The binder covers a patch of a C40 family peptidase from Bacillota where several loops meet a few strands and a short helical stretch. The surface mixes tyrosines and histidines with small residues and scattered charges.

Target sequence: MGVPYVWGGTAPDGWDCSGYTQYVMKENGITIPRTAVEQYNTGTAVNKTDLKAGDLVFFTTYKPGASHVGFYMGDGKFIHASSAAKEVTINSLSEDYYTQHYIGARRYIQ

The starting binder is a nanobody: EVQLVESGGGLVQPGGSLRLSCAASDYISEDTPMGWYRQAPGKGREFVAAIDHSGETYYADSVKGRFTISRDNSKNTVYLQMNSLRAEDTAVYYCAAFDEGRHPKEYWGQGTQVTVSS

Structure prediction before any mutation:
């Protein structure tokens, strides 16, 4: 299993981006921390050029450090949950917003 | 289109207090993270405080214990209570909101000046 199972559609109430990643990882037998900051501080650092599907990708927005996280899906795309929009959606790492806010990636699938 | 308007800045002596307000011109979901940022002359913009989708608050180390962020969703307004002000707090203070999703958008206010001087 090289890519974790990915749940699409609406996010359950009470989940944010890192709750989504934690849930998906748990469904694939992998325990990761609850918060985006802890997920960023754990796991194996991955250079952007070395991304593989299933890697976690992190962004900084309203506060310093990791404030948003999703799963890299390959082909420059990532899937993530937005608590404000209450949705799981796919975006491109090449979009200006996500390029500007990208801070790094972590690998948990070993 | 949402516009953020900061108010409450001014001239204050060291040790004084100010309360900043950031009012949204249109509805912003209470789940949208919002924050305060400041820029002193000749310096880059720096993080001051934020409130996230769950109501959790975050502060820069330099303001912890002195500044308090809060949100009143009934008024579409976020506040920054600034106590024990120091000369180093002199800056233009900006409010921002971060809508992360399929069509991501960040909104910035125009800023309000805070000057701490004898």
């Amino acid at each position: 299993m090289g890519v974790p199972y990915v749940w699409g559609g609406t996010a359950p109430d009470g989940w944010d981006c890192s709750g989504y990643t934690q849930y998906v990882m748990k469904e694939n037998g992998i325990t990761i921390p609850r918060t985006a900051v802890e997920q960023y501080n754990t796991g194996t650092a991955v250079n952007k050029t070395d991304l593989k599907a299933g890697d976690l990708v992190f962004f900084t927005t309203y506060k310093p450090g990791a404030s948003h996280v999703g799963f890299y899906m390959g082909d420059g795309k990532f899937i993530h949950a937005s608590s404000a929009a209450k949705e799981v959606t796919i975006n491109s790492l090449s979009e200006d917003y996500y390029t500007q806010h990208y801070i790094g990636a972590r690998r948990y699938i070993q | 289109e949402v516009q953020l308007v900061e108010s409450g800045g001014g001239l204050v002596q060291p040790g004084g207090s100010l309360r900043l307000s950031c009012a949204a011109s249109d509805y912003i979901s209470e789940d949208t993270p919002m924050g305060w940022y400041r820029q002193a002359p000749g310096k880059g913009r720096e993080f001051v405080a934020a409130i996230d989708h769950s109501g959790e608050t975050y502060y820069a180390d330099s303001v912890k214990g002195r500044f308090t962020i809060s949100r009143d969703n009934s008024k579409n307004t976020v506040y920054l209570q600034m106590n024990s002000l120091r000369a180093e707090d002199t800056a233009v203070y900006y409010c921002a909101a971060f809508d992360e999703g399929r069509h991501p958008k960040e909104y910035w206010g125009q800023g309000t000046q805070v000057t701490v001087s004898s």

Numbering runs sequentially along each chain, with no antibody scheme. Every structure here, and every gain, loss or tie, is computed rather than measured. Each step modifies the current lead, the best design up to that point.

The first step is Y58G+F98W+D99G. The binder's Y58 lies against target Y62 and K63, its F98 against target T61 and Y62, and its D99 grazes target A84. In simulations, the variant binds far less favorably than the starting design. W98 keeps both neighbors and hydrogen-bonds to the T61 backbone, but neither glycine holds a contact, and the binder's H53 and E100 lose hydrogen bonds to target D16 and H68. No single substitution can be blamed.

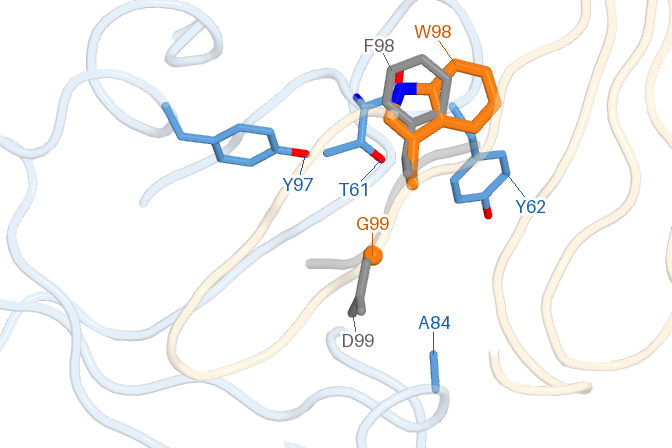
F98W and D99G near target T61, Y62, A84 and Y97, with old side chains gray, new ones orange and target residues blue. Throughout, dashed lines are the polar contacts of just the one model drawn; the text goes by what most predictions agree on, which may be fewer bonds.

E100T shortens a CDR3 glutamate that hydrogen-bonds to target T61 and H68, touches Y97, and bonds to S82 through its backbone. Carrying it, the binder is predicted to be about unchanged in binding. Threonine keeps the backbone bond and still touches T61, suggesting that the long acidic side chain is dispensable. The lead stays.

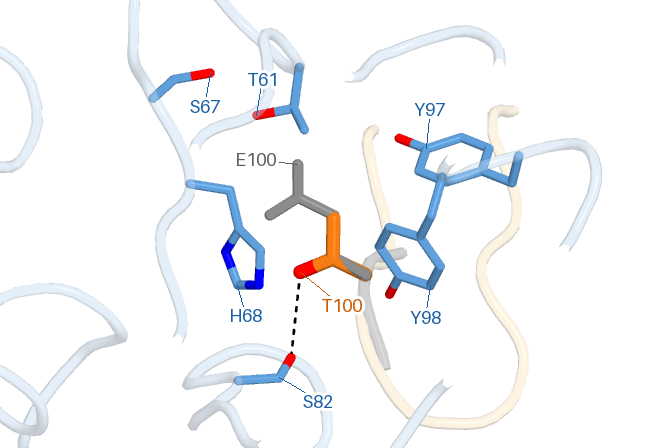
E100T with target T61, H68, S82 and Y97.

Y58N replaces the CDR2 ring resting on target Y62 and K63. The model says this weakens the interface. Asparagine reaches only K63, so lost contact between the two tyrosines is a likely cost, though the binder's E100 also rearranges its contacts.

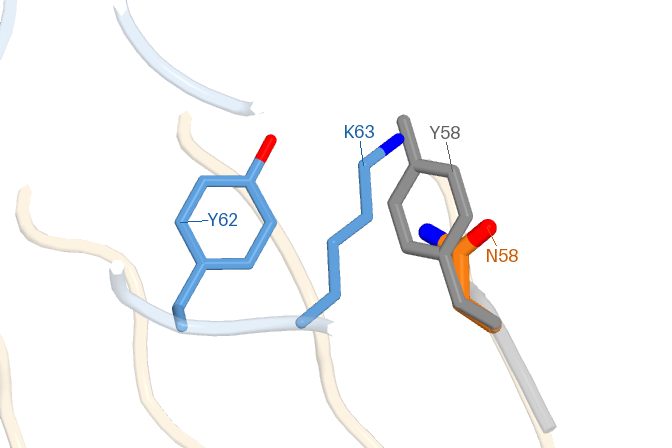
Y58N with target Y62 and K63.

Y58F+F98L+P104T changes two binder rings that flank target Y62, plus a proline seated against target Y97 and Y98. The combination would seem to leave predicted affinity much lower. The model finds no reliable docking arrangement, so there are no contacts to interpret.

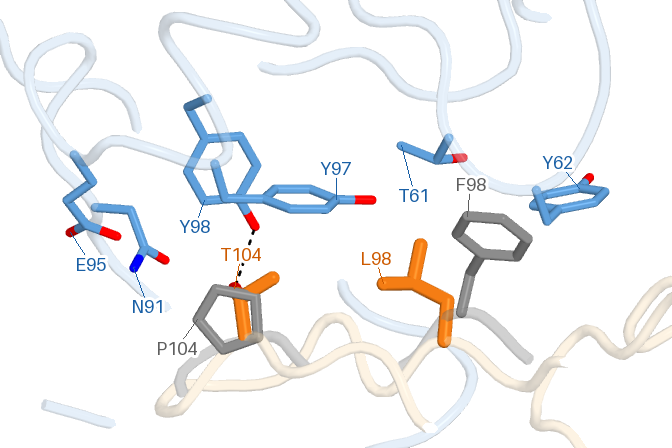
P104T and F98L with target T61, Y62, Y97 and Y98.

Next comes D99Q+G101Y+R102I. In the binder, D99 brushes target A84, the G101 backbone bonds to target Y98, and R102 lies along target T89 with a backbone bond to N91. This sequence is predicted to bind much more loosely. Q99 has no lasting contact, Y101 only skims target S82, and I102 skims E87 and N91. Losing the backbone bonds may mean the loop no longer seats properly.

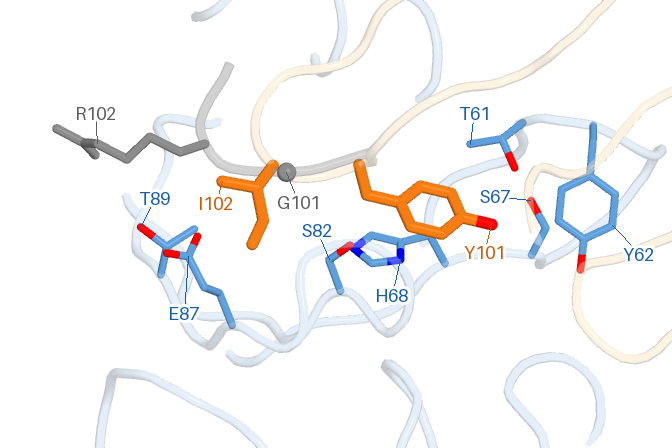
G101Y and R102I with target H68, S82, E87 and T89.

F98L now gets a step alone, replacing the ring against target T61 and Y62. Built from the current lead, it is the weaker binder in the model. Leucine touches the same residues, but the binder's E100 loses its hydrogen bonds to T61 and H68. The ring may help position the rest of CDR3.

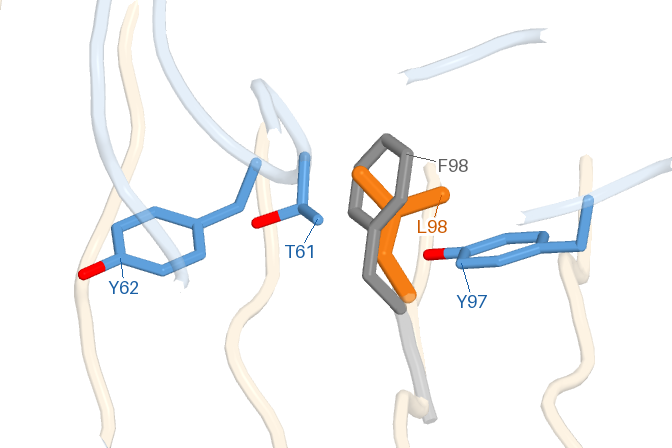
F98L with target T61, Y62 and Y97.

S29N alters a CDR1 serine that just reaches target A84. In simulations, it binds about as favorably as the current lead, which stays. Asparagine grazes A84 and K86, probably too lightly to matter.

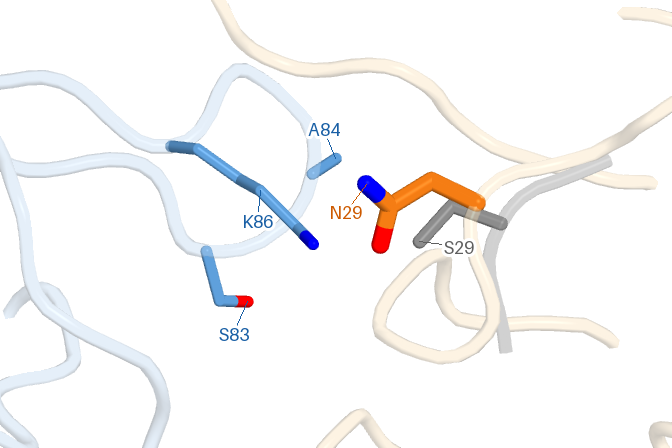
S29N with target S83, A84 and K86.

A50F puts a ring where a CDR2 methyl group meets target Y62. Carrying it, the binder is predicted to be severely impaired, and no dependable complex emerges. Binder P33, D52, Y58 and F98 already surround that tyrosine, so there may be no room for more.

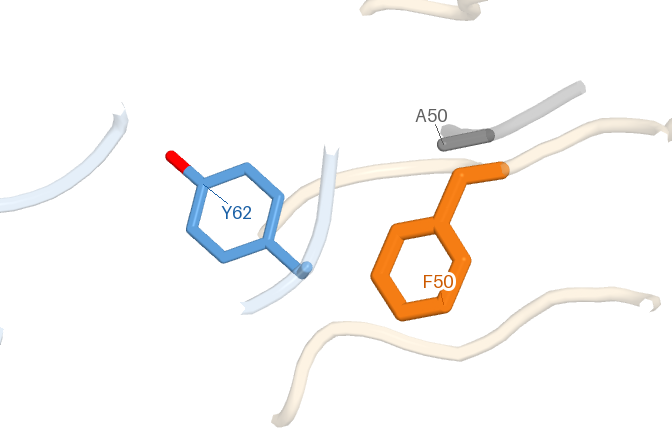
A50F with target Y62.

E100T+R102H+E106D changes three CDR3 residues. E100 bonds to target T61, H68 and S82, R102 meets T89 and N91, and E106 touches Y97 and bonds to target H101. The model says the trio strengthens the interface, making it the current lead. T100 rests against H68 and adds a side-chain bond to S82. H102 hydrogen-bonds to T89 and the I90 backbone, while its own backbone bonds to E87 and N91. D106 bonds to both Y97 and H101. Shorter polar side chains seem to fit here. Since E100T alone is neutral, the gain probably needs at least one of the other two.

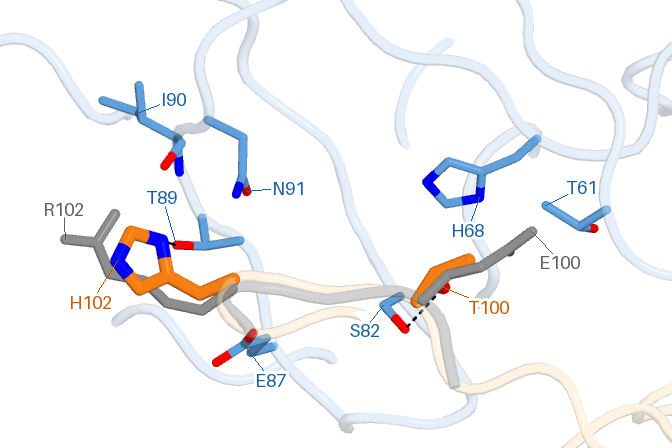
E100T and R102H with target H68, S82, E87, T89, I90 and N91.

T32Y enlarges a CDR1 residue that sits against target A84. It would seem to leave predicted affinity about where it was. Tyrosine keeps that contact, while gains and losses elsewhere may cancel: the binder's T100, for instance, swaps its bonds to target S82 for one to Y98. The lead keeps T32.

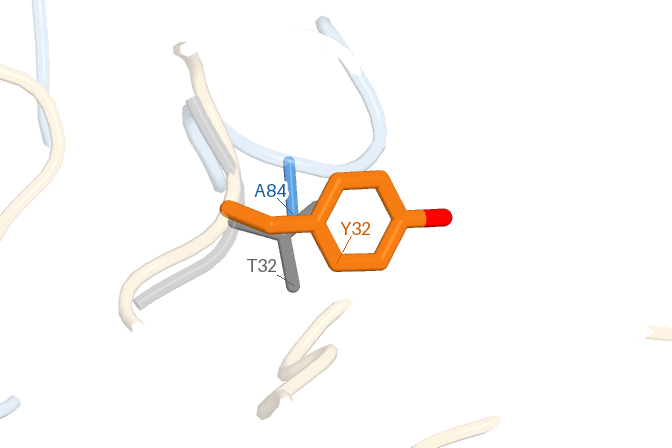
T32Y with target A84.

G101Y+P104V+D106K changes the binder residues facing the target's helical stretch: G101 bonds to Y98, P104 leans on Y97 and Y98, and D106 bonds to Y97 and H101. The sequence is predicted to bind far more loosely, with no trustworthy placement on the target. Added bulk, a lost proline and a reversed charge could each contribute.

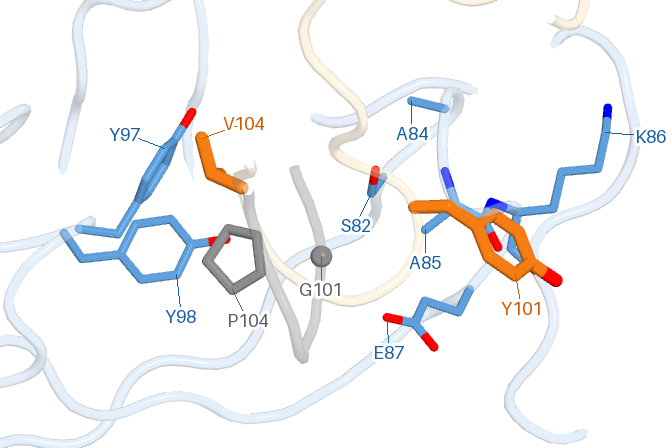
G101Y and P104V, laid onto the earlier design's pose, with target S82, A85, Y97 and Y98.

D99L+G101Q+K105F replaces the same glycine and two lightly engaged binder residues, D99 beside target A84 and A85, and K105 beside Y97. Against the current lead, it is much the weaker binder in the model. Again the docking is too uncertain to show why.

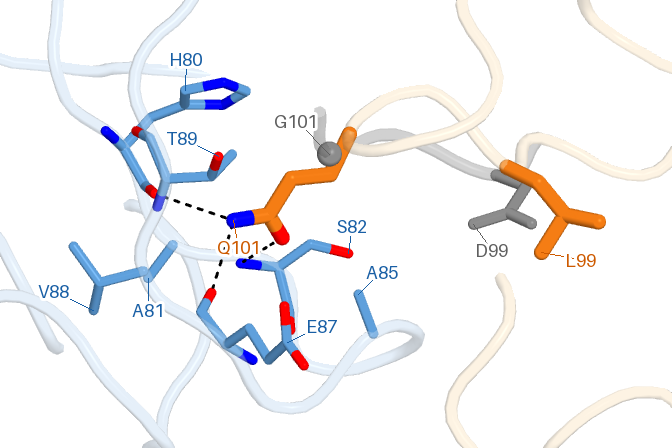
G101Q and D99L with target H80, S82, A85 and T89.

D99Y changes only the aspartate skimming target A84 and A85. In simulations, it binds more favorably and becomes the current lead. The ring settles against both alanines, whose methyl groups plausibly suit an aromatic face better than a charge.

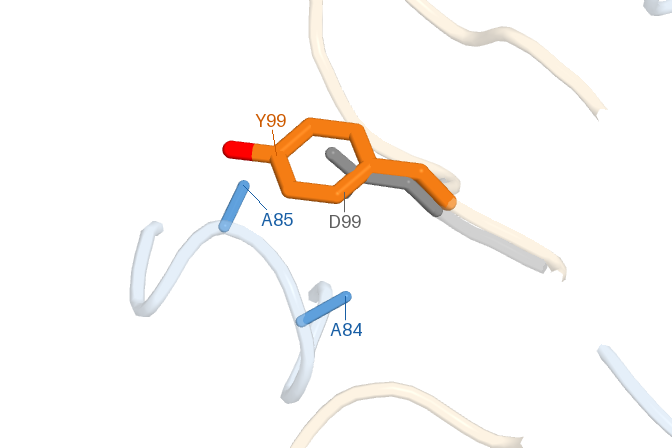
D99Y with target A84 and A85.

G101L adds a side chain to the binder glycine whose backbone bonds to target Y98. Carrying it, the binder is predicted to be greatly impaired. Leucine reaches target H80, A81, S82 and T89, but that backbone bond disappears, and binder T32 and Y99 leave the target's alanines. The new contacts apparently come at the cost of displacing the loop.

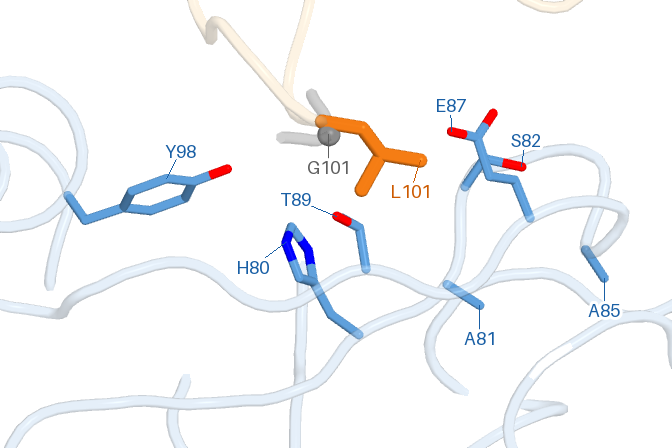
G101L with target H80, A81, S82, T89 and Y98.

S29W swaps a binder serine, now grazing target K86, for a large ring. The model says the interface stays about as strong, and the lead stands. Tryptophan finds no steady partner, consistent with a position at the rim.

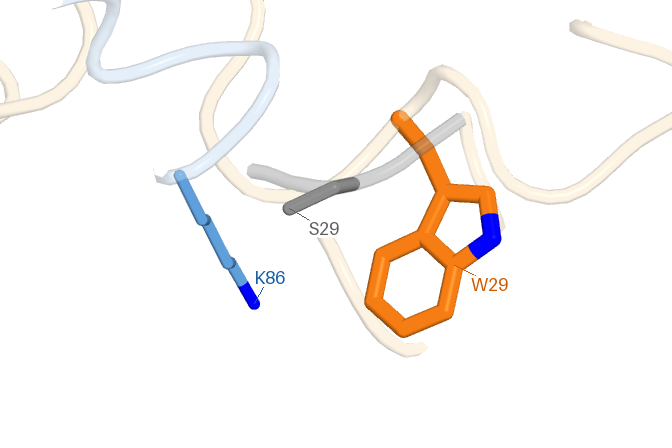
S29W with target K86.

T32V trades a hydroxyl for a methyl where the binder meets target A84. It would seem to leave predicted affinity higher, and it becomes the current lead. Valine keeps the contact, perhaps matching alanine better by being both compact and nonpolar. The contacts alone don't explain the gain, though: binder Y99 loses its hold on A84 and A85, and D106 its bond to target H101.

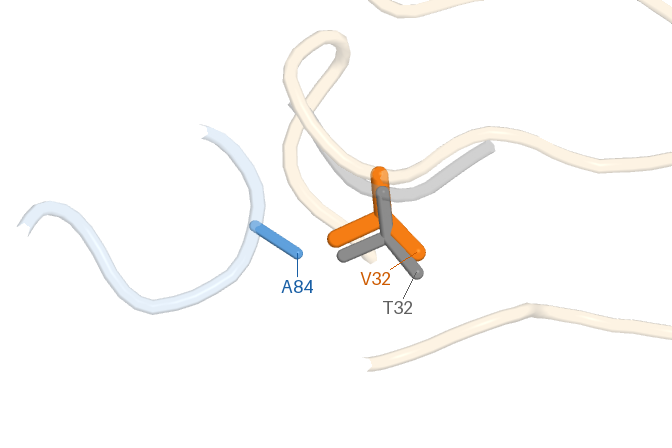
T32V with target A84.

G101W puts the largest side chain on the binder glycine bonded to target Y98. This sequence is predicted to bind far more loosely. Tryptophan keeps the bond and touches target A85, but binder V32 leaves A84, T100 loses its side-chain bond to S82, and H102 its bond to E87. As with leucine, the bulk seems to unseat other contacts.

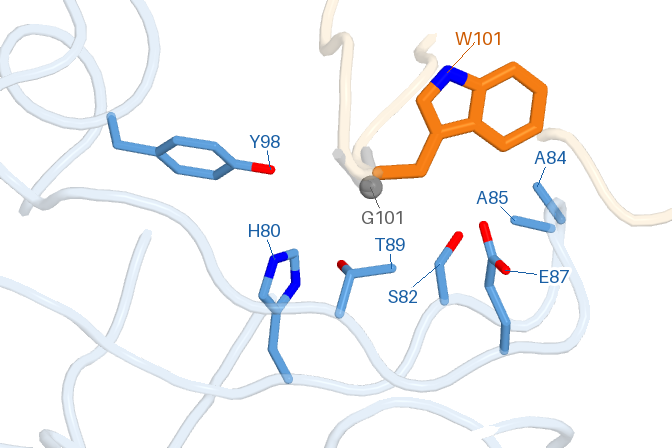
G101W with target S82, A84, A85, E87 and Y98.

D52N+T100N+G101M changes binder D52 against target Y62, T100 at H68 and S82, and G101 at Y98. Built from the current lead, it is by far the weaker binder in the model. N52 keeps its contact and N100 hydrogen-bonds to H68 and Y98, but M101 makes only glancing contacts, and binder V32, A50 and H102 each give up an interaction. Losing the glycine is a plausible cause, though it isn't isolated here.

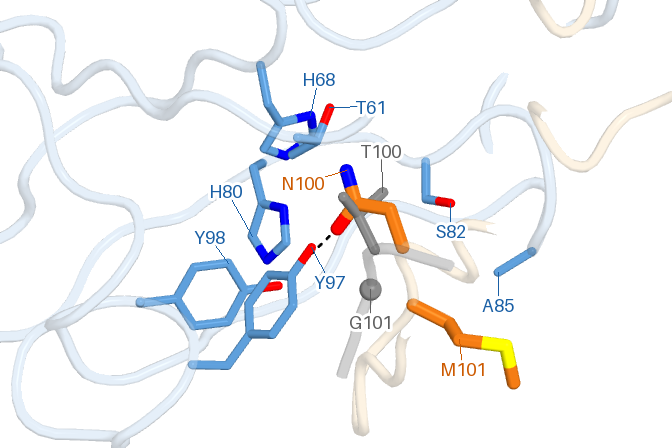
T100N and G101M with target H68, S82, A85 and Y98.

The best design carries T32V+D99Y+E100T+R102H+E106D. It is predicted to bind far better than the start, with a confidently modelled interface.

Final sequence: EVQLVESGGGLVQPGGSLRLSCAASDYISEDVPMGWYRQAPGKGREFVAAIDHSGETYYADSVKGRFTISRDNSKNTVYLQMNSLRAEDTAVYYCAAFYTGHHPKDYWGQGTQVTVSS

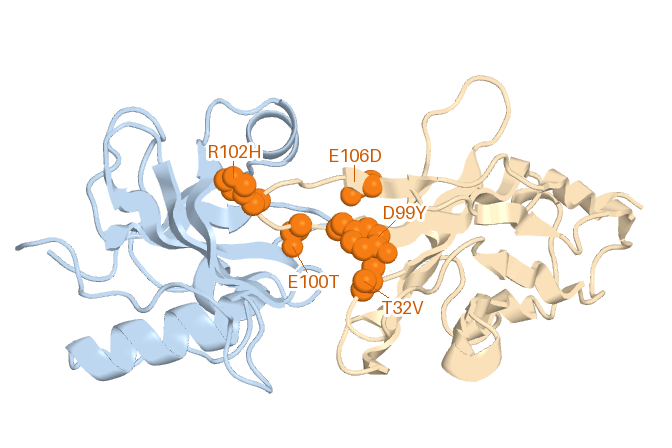
The final complex, with the target pale blue, the binder pale orange, and side chains that differ from the start as orange spheres.

The predictions favor a binder that closely surrounds target Y62, with aromatic rings at binder positions 58 and 98, a small alanine at 50, and framework Y37 bonding to the target backbone. Near target A84 and A85, they favor valine at 32 and tyrosine at 99, although that tyrosine's contact does not persist in the final model. Binder D31 pairs with target K86 and H53 with target D16, but neither is tested by substitution.

In CDR3, the predictions favor compact polar residues as a set: T100 at target S82, H102 along the strand from E87 to N91, and D106 at Y97, with P104 retained against Y97 and Y98. Binder position 101 should stay glycine, since every variant replacing it, alone or in combination, is predicted to bind far worse. They also argue against bulk at 50 and against trading the rings at 58 and 98 for smaller side chains, while the changes tried at 29 offer little.